# Reshaping a nanobody against Cadherin-6

The target is a cadherin domain of human Cadherin-6.

Target sequence: SKLAYILQIREDAQINTTIGSVTAQDPDAARNPVKYSVDRHTDMDRIFNIDSGNGSIFTSKLLDRETLLWHNITVIATEINNPKQSSRVPLYIKVLDVNDNAP

Starting nanobody, numbered sequentially along the chain: QVQLQESGGGLVQAGGSLRLSCAASGSDISLNLNTWYRQAPGKQREWVATMLPNGFIVYASSVEGRFTLSRDNAKNTVYLQMNSLKPEDTAVYYCNLQDGYTGYWGQGTQVTVSS

Here is the predicted structure of the unmutated complex.
């Protein structure tokens, strides 16, 4: 399994742009079904969202061209059959500069 | 107030090495994202490498294998070791520290690689 995910998105991406997906569990073991969510404390402006079933990550708001190279959010994967069992997966999203307006 | 100071730039022959430093004050480098950019005259600023808070390092493909990013938490300083330098690496190198939604920039240090 991966310790972290590194994804990319253009700074001019529209709402509902898919940027990638995560898989939170050990690929070698018998798979326990999981439900995905974003830890909202790590994305308080709700810029990103995740498909609870398949782990697809997409934008929910427009990105600010002037602020961040990276967004550091956490994805939570919760076992459907054992909801007290969850794992946290860091997701680093690099915002690709369409125009480099840095100072 | 967060301040970043780059140093270590200079003139070097192709194939040579330089080590850039970015000394930070006012913010802890170990809790934040630390990035090097470079900008050659007449070109857009180019991302070089980022150290993530968990210690993972991501490099641009043009520098991977030749450049190494590291940090010294006690000195609150990030380093970019540049080996096997090429003339196309000639640029002003800038460090950036991202603390949440705020990015801070240094003034830059010139690297010139002669053929």
């Amino acid at each position: 399994s991966k310790l972290a995910y590194i994804l990319q998105i253009r700074e001019d991406a529209q709402i509902n742009t898919t940027i990638g997906s995560v898989t939170a569990q050990d690929p070698d073991a018998a798979r326990n079904p999981v439900k995905y969510s974003v830890d909202r404390h790590t994305d308080m402006d709700r810029i990103f969202n995740i498909d609870s079933g398949n782990g697809s990550i997409f934008t929910s708001k427009l990105l600010d061209r002037e602020t961040l190279l990276w967004h550091n959010i956490t994805v939570i994967a919760t076992e459907i059959n054992n909801p007290k069992q969850s794992s946290r997966v860091p997701l680093y999203i690099k915002v690709l500069d369409v125009n480099d307006n840095a100072p | 107030q967060v301040q970043l100071q780059e140093s270590g730039g200079g003139l070097v022959q192709a194939g040579g090495s330089l080590r850039l430093s970015c000394a930070a004050s006012g913010s802890d480098i170990s809790l934040n994202l630390n990035t090097w950019y470079r900008q050659a005259p007449g070109k857009q600023r180019e991302w070089v490498a980022t150290m993530l808070p968990n210690g993972f390092i991501v490099y641009a493909s043009s520098v991977e294998g030749r450049f190494t990013l590291s940090r010294d938490n006690a000195k609150n300083t990030v380093y970019l070791q540049m080996n096997s330098l090429k003339p196309e690496d000639t640029a002003v190198y800038y460090c950036n520290l991202q603390d949440g939604y705020t990015g801070y920039w240094g003034q830059g240090t010139q690297v010139t690689v002669s053929s």

Every structure and effect described here comes from computational prediction, not measurement.

## Q98Y

Q: Binder Gln98, in CDR3, touches target Leu68 and Trp70 and hydrogen-bonds to the Trp70 backbone. How does Q98Y bind compared with the template (the best design so far, here the starting nanobody)?

A: It is predicted to bind more weakly, with no reliable placement on the target. The rigid tyrosine ring probably cannot reproduce glutamine's hydrogen bond.

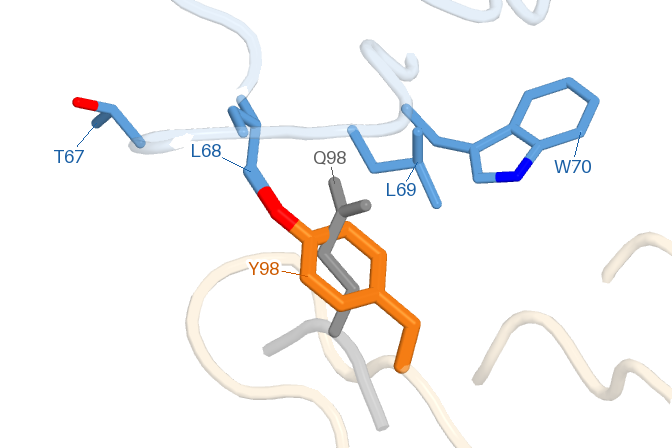
Q98Y beside target Leu68, Leu69 and Trp70, with the old side chain gray, the new one orange and target residues blue. Each close-up shows one of several predicted models, with close polar atoms joined by dashes; the text goes by what most predictions agree on, which may be fewer bonds.

## Q98F

Q: Will Q98F, putting phenylalanine where binder Gln98 meets target Leu68 and Trp70, let the binder engage more strongly?

A: No, less strongly in the prediction, and its position is uncertain. Phenylalanine matches these hydrophobic neighbours but has no polar group for the target backbone, a likely cost.

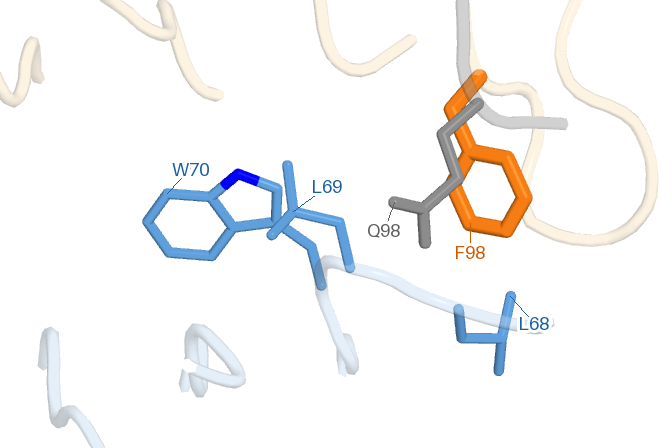
Q98F with target Leu68, Leu69 and Trp70.

## N54E

Q: Binder Asn54, in CDR2, rests against target Tyr92. How does N54E look for binding?

A: Promising: predicted binding improves, and this becomes the template. Glu54 keeps the contact and adds a hydrogen bond to Tyr92. Its longer side chain plausibly brings a good acceptor within reach of the tyrosine hydroxyl.

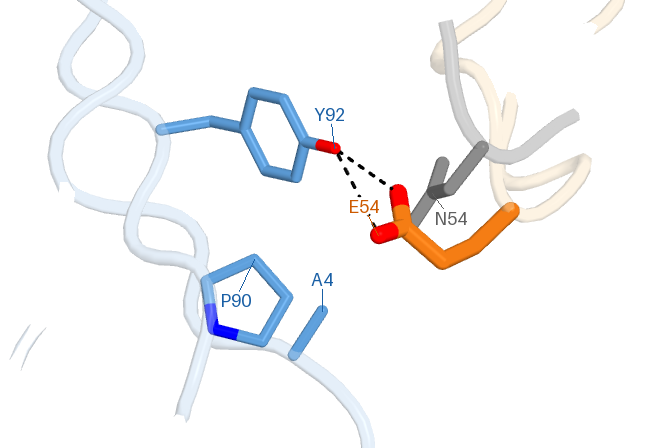
N54E with target Ala4, Pro90 and Tyr92.

## Q98K

Q: Q98K puts lysine where binder Gln98 contacts target Leu68 and Trp70. Keep or toss, binding-wise?

A: Toss; computed binding worsens greatly, and no dependable complex emerges. Lysine can donate hydrogen bonds, but burying its charge beside hydrophobic residues may be costly.

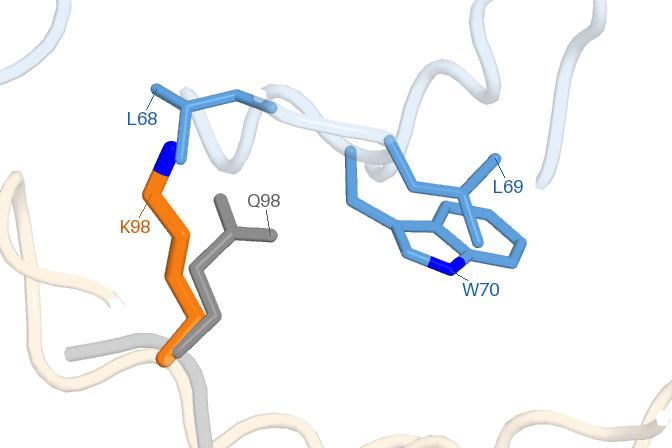
Q98K laid onto the template's pose, near target Leu68, Leu69 and Trp70.

## T35V/V58I

Q: Binder Thr35, in CDR1, grazes target Leu69 and Trp70, while binder Val58, in CDR2, grazes Trp70. What is the binding outcome of T35V/V58I?

A: Severely impaired binding is predicted, without a clear pose. Such light original contacts do not explain the loss, and neither replacement can be blamed alone.

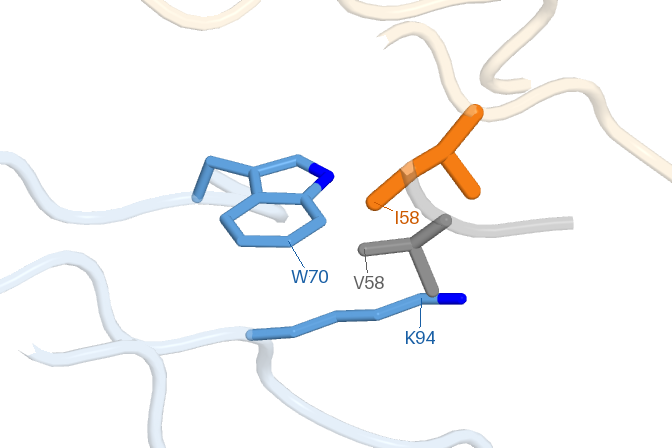
V58I with target Trp70 and Lys94.

## L52H

Q: Binder Leu52, in CDR2, nestles against target Ile6, Trp70 and Tyr92. How does L52H bind compared with the template?

A: It is expected to bind far more weakly, and its contacts cannot be assigned. Histidine is probably too polar for this hydrophobic patch.

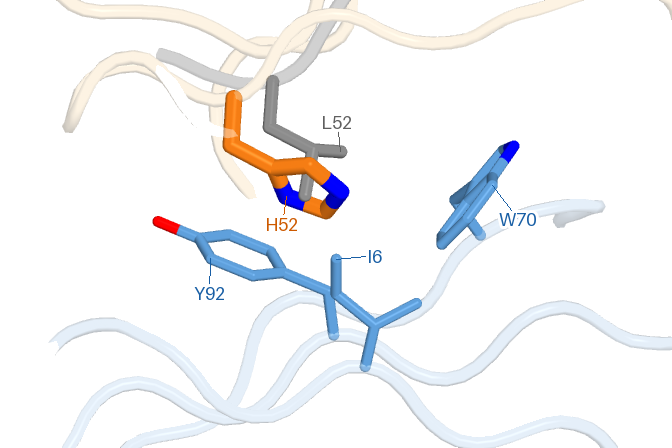
L52H with target Ile6, Trp70 and Tyr92.

## T50N/L52Y

Q: In CDR2, binder Thr50 touches and hydrogen-bonds to target Trp70, while binder Leu52 covers target Ile6, Trp70 and Tyr92. Will T50N/L52Y strengthen engagement?

A: No, modelled engagement is much weaker, with no trustworthy arrangement. Asparagine may disrupt the hydrogen bond, or tyrosine may bury an unpartnered hydroxyl; this design cannot separate the two.

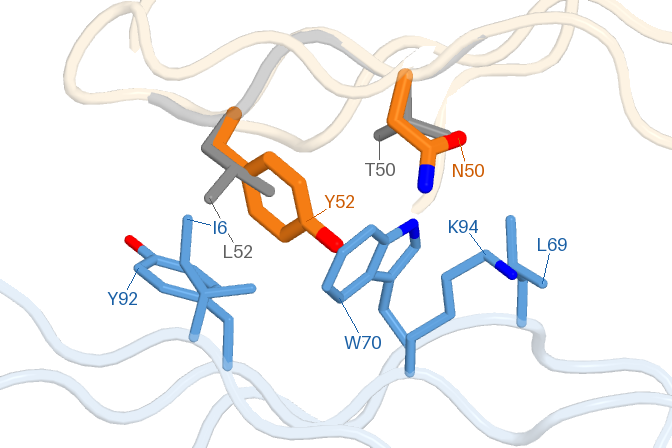
T50N/L52Y laid onto the template's pose, near target Ile6, Trp70 and Tyr92.

## L52F/V58E

Q: Binder Leu52 lies against target Ile6, Trp70 and Tyr92, and binder Val58 only brushes Trp70. How does L52F/V58E look?

A: Promising: computed binding improves, and both replacements enter the template. Phe52 keeps leucine's partners and Glu58 reaches target Ile6, although the binder's framework Trp47 leaves target Lys94. A nonpolar ring may fill the patch better, but either replacement could be responsible.

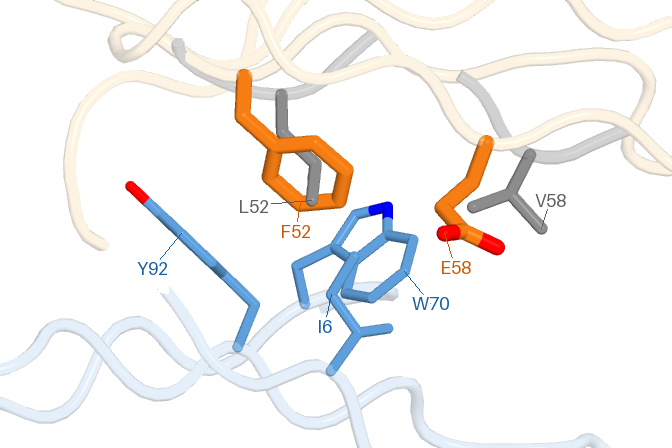
L52F/V58E with target Ile6, Trp70 and Tyr92.

## Q98R

Q: Binder Gln98 now touches target Leu68 and bonds to the target's Trp70 backbone. Q98R: keep or toss?

A: Toss; predicted binding worsens. Arg98 retains both interactions, and binder Trp47 regains target Lys94, so the contacts do not explain the decline.

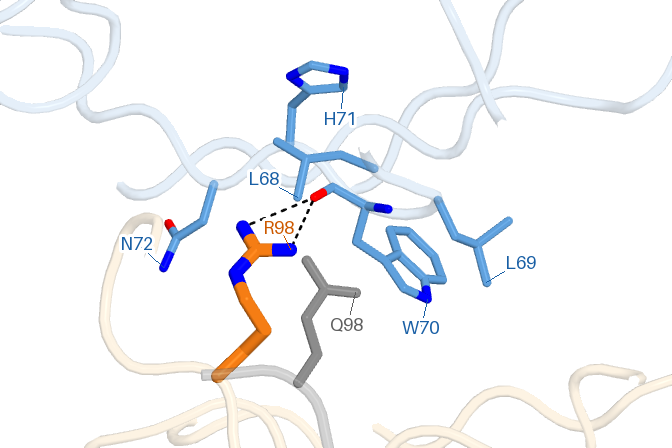
Q98R with target Leu68, Trp70 and Asn72.

## F56L/Q98Y

Q: Binder Phe56, in CDR2, leans on target Leu3 and Ala4, while binder Gln98 meets target Leu68 and the Trp70 backbone. How would you characterise F56L/Q98Y?

A: Greatly impaired binding is expected, with no settled pose. Q98Y is unfavorable alone in an earlier design, making it the likelier culprit, though F56L may contribute.

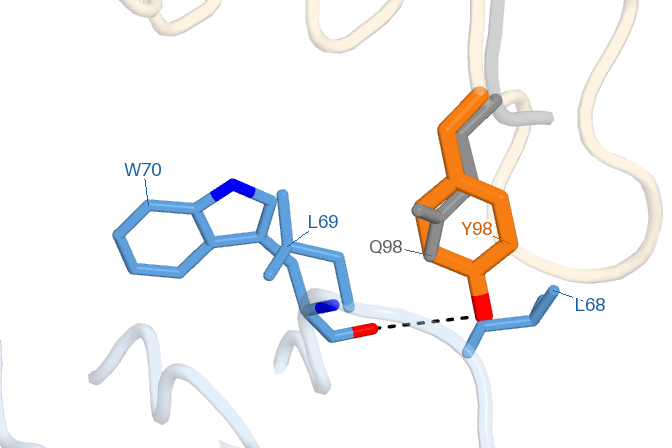
Q98Y with target Leu68, Leu69 and Trp70.

## E54S

Q: Binder Glu54 touches and hydrogen-bonds to target Tyr92. How does E54S bind relative to the template?

A: It is predicted to bind much more weakly and cannot be placed reliably. Serine can form hydrogen bonds too, but is probably too short to make this one.

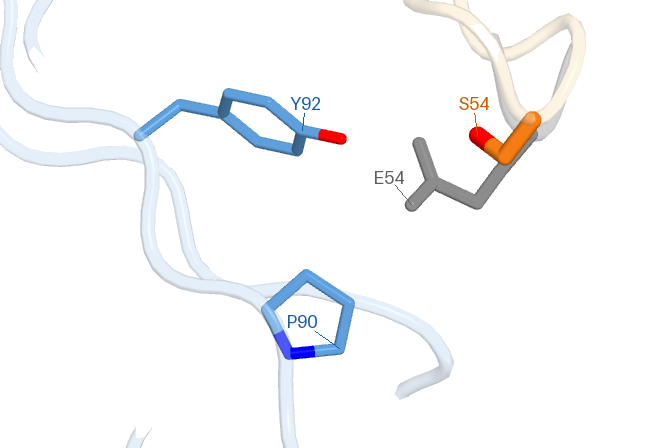
E54S with target Pro90 and Tyr92.

## G103Q

Q: Binder Gly103, in CDR3, has no consistent contact with the target. Will G103Q let the binder engage more strongly?

A: Yes, more strongly as modelled, and it joins the template. Gln103 lies against target Leu68, and binder Trp47 recovers target Lys94. Adding a side chain where glycine has none seems to extend the interface.

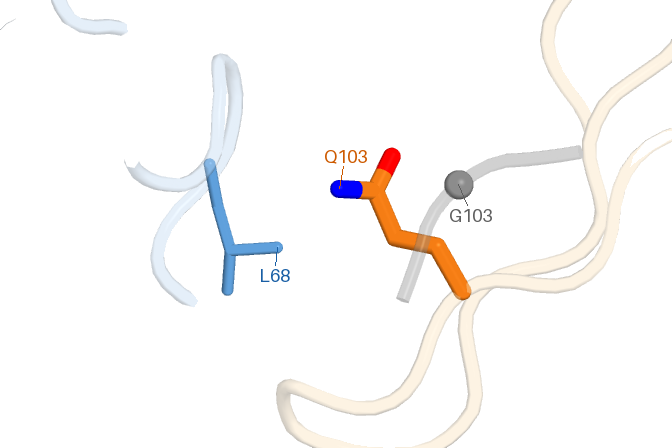
G103Q with target Leu68.

## E58Y/Q98I

Q: In this template, binder Glu58 rests on target Trp70, and binder Gln98 touches target Leu68 and bonds to the Trp70 backbone. How does E58Y/Q98I look?

A: Poor; predicted binding deteriorates sharply, leaving the pose unresolved. Isoleucine's side chain cannot hydrogen-bond, a plausible cause, although tyrosine's bulk could also interfere.

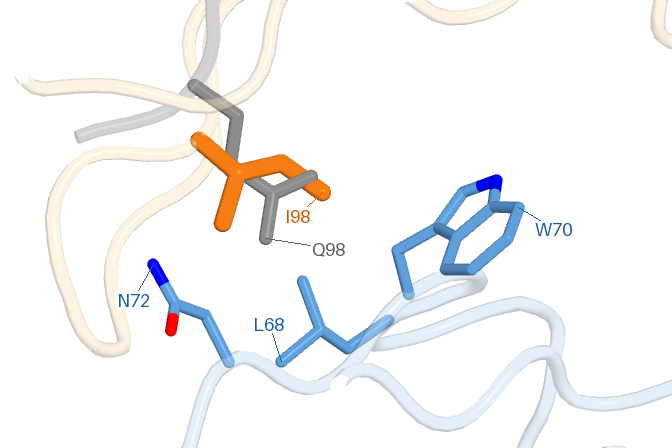
Q98I with target Leu68, Trp70 and Asn72.

## F56L/Y101R

Q: Binder Phe56 now contacts target Leu3, Ala4 and Ile6, and binder Tyr101, in CDR3, contacts target Leu68. F56L/Y101R: keep or toss?

A: Keep; computed binding improves, giving a new template. Leu56 holds Ala4 and Ile6 but gives up Leu3, while Arg101 still touches Leu68, perhaps through its aliphatic stem. These contacts do not explain the gain, and neither replacement is tested alone.

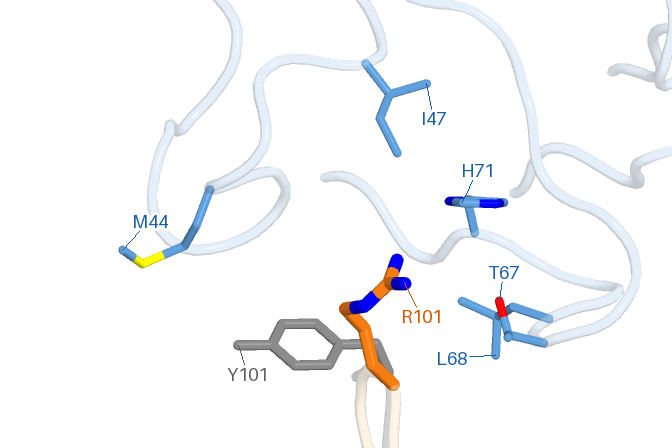
Y101R with target Thr67, Leu68 and His71.

## T35A/F52L

Q: Binder Thr35 skims target Trp70, and binder Phe52 covers target Ile6, Trp70 and Tyr92. What is the binding outcome of T35A/F52L?

A: Heavily impaired binding is predicted. Ala35 makes no steady contact, while Leu52 keeps phenylalanine's partners. Binder Leu56 loses target Ala4, and binder Glu58 gains a salt bridge to target Lys94. Leucine may fill the patch less fully, or Thr35 may support the binding surface; the new salt bridge apparently does not compensate.

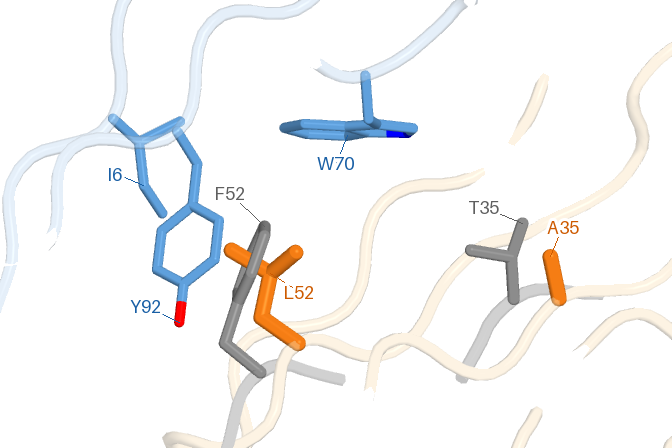
T35A/F52L with target Ile6, Trp70 and Tyr92.

## F52W/R101H

Q: Binder Phe52 sits on target Ile6, Trp70 and Tyr92, and binder Arg101 on target Leu68. How does F52W/R101H compare with the template?

A: It is expected to bind far more weakly, with no credible placement. Tryptophan may overfill the patch, or histidine may fit poorly against Leu68.

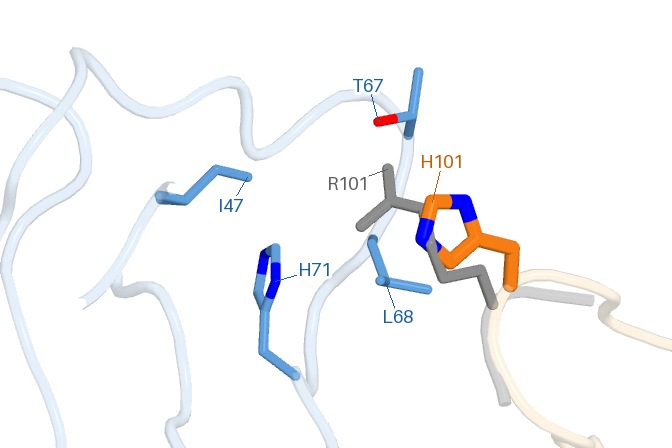
R101H laid onto the template's pose, near target Thr67, Leu68 and His71.

## F52R/E54D

Q: Binder Phe52 meets target Ile6, Trp70 and Tyr92. Binder Glu54 now touches target Leu3, Ala4, Pro90 and Tyr92, hydrogen-bonding to the last. Will F52R/E54D strengthen engagement?

A: No, predicted engagement is far weaker, and the geometry is uncertain. Arginine brings charge to a hydrophobic patch, while aspartate keeps glutamate's charge but shortens its reach. Either could account for the loss.

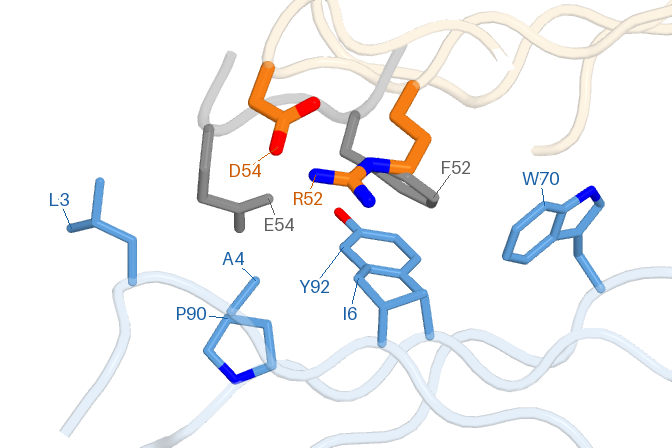
F52R/E54D with target Ile6, Trp70, Pro90 and Tyr92.

## L33Y

Q: Binder Leu33, in CDR1, fits against target Trp70 and Tyr92. How does L33Y look for binding?

A: Poor; modelled binding deteriorates greatly, and no convincing complex forms. The space beside these target rings may suit a compact leucine but not a longer, rigid tyrosine.

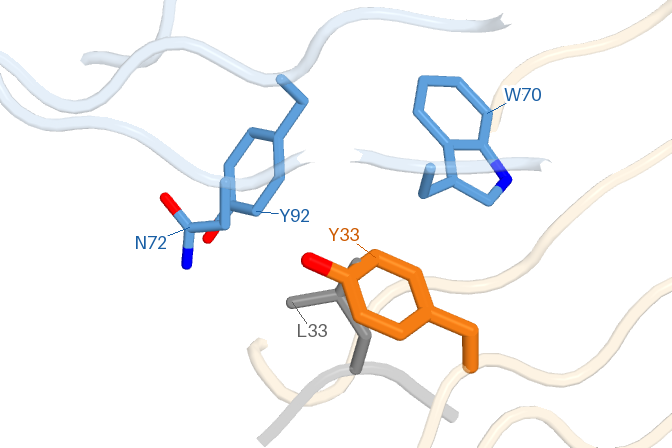
L33Y with target Trp70, Asn72 and Tyr92.

## L33Y/Q103G

Q: Binder Leu33 contacts target Trp70 and Tyr92. Binder Gln103 touches target Leu68 and now hydrogen-bonds to the target's Thr67 backbone. How would you characterise L33Y/Q103G?

A: Severely impaired binding is predicted, with no dependable pose. L33Y alone produces a large loss, and removing the glutamine side chain probably adds to it.

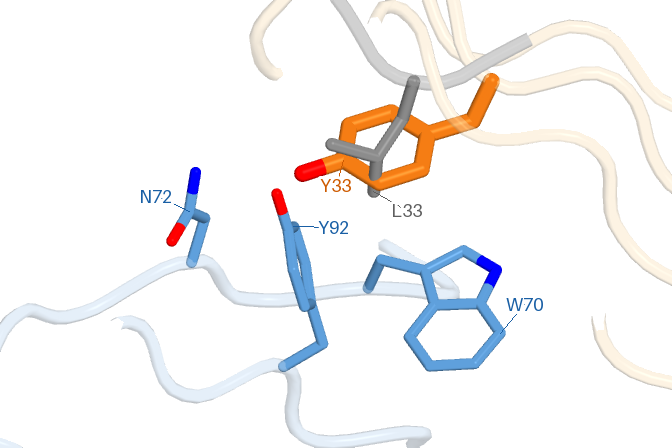
L33Y beside target Trp70, Asn72 and Tyr92.

## What this target wants from a binder

The best design carries L52F/N54E/F56L/V58E/Y101R/G103Q. It is predicted to bind far better than the starting nanobody, with a confidently modelled interface.

Final sequence: QVQLQESGGGLVQAGGSLRLSCAASGSDISLNLNTWYRQAPGKQREWVATMFPEGLIEYASSVEGRFTLSRDNAKNTVYLQMNSLKPEDTAVYYCNLQDGRTQYWGQGTQVTVSS

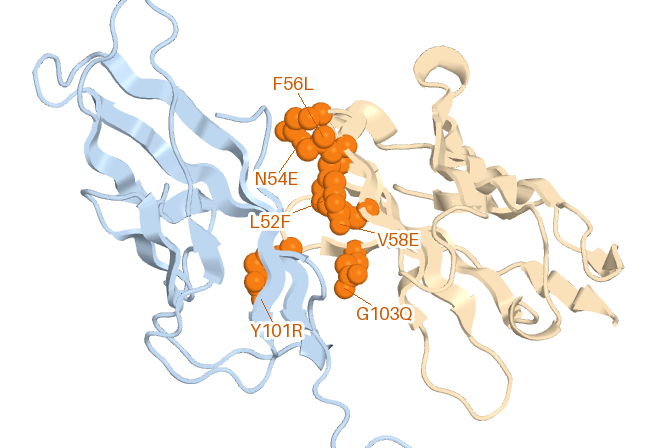
The final complex, with the target pale blue, the binder pale orange and side chains that differ from the start as orange spheres.

The predictions favor nonpolar side chains of the right size over target Ile6, Trp70 and Tyr92, supplied by binder Leu33 and Phe52. Binder Leu56 and Glu58 add packing at target Ile6, and framework Tyr37 and Trp47 cover target Leu69. Binder Arg101 rests on target Leu68. The gains involving binder positions 52, 56, 58 and 101 come from paired replacements, so their individual value is uncertain.

Around this core, the predictions favor polar side chains with the reach to form specific hydrogen bonds: binder Thr50 to target Trp70, Glu54 to target Tyr92, Gln98 to the target's Trp70 backbone, and Gln103 to its Thr67 backbone.

They argue against aromatic or positively charged replacements for binder Gln98, a short side chain at 54, tyrosine at 33 and histidine at 52. Designs with tyrosine, tryptophan or arginine at 52, or without Thr35, also fare much worse in prediction, though always alongside another replacement.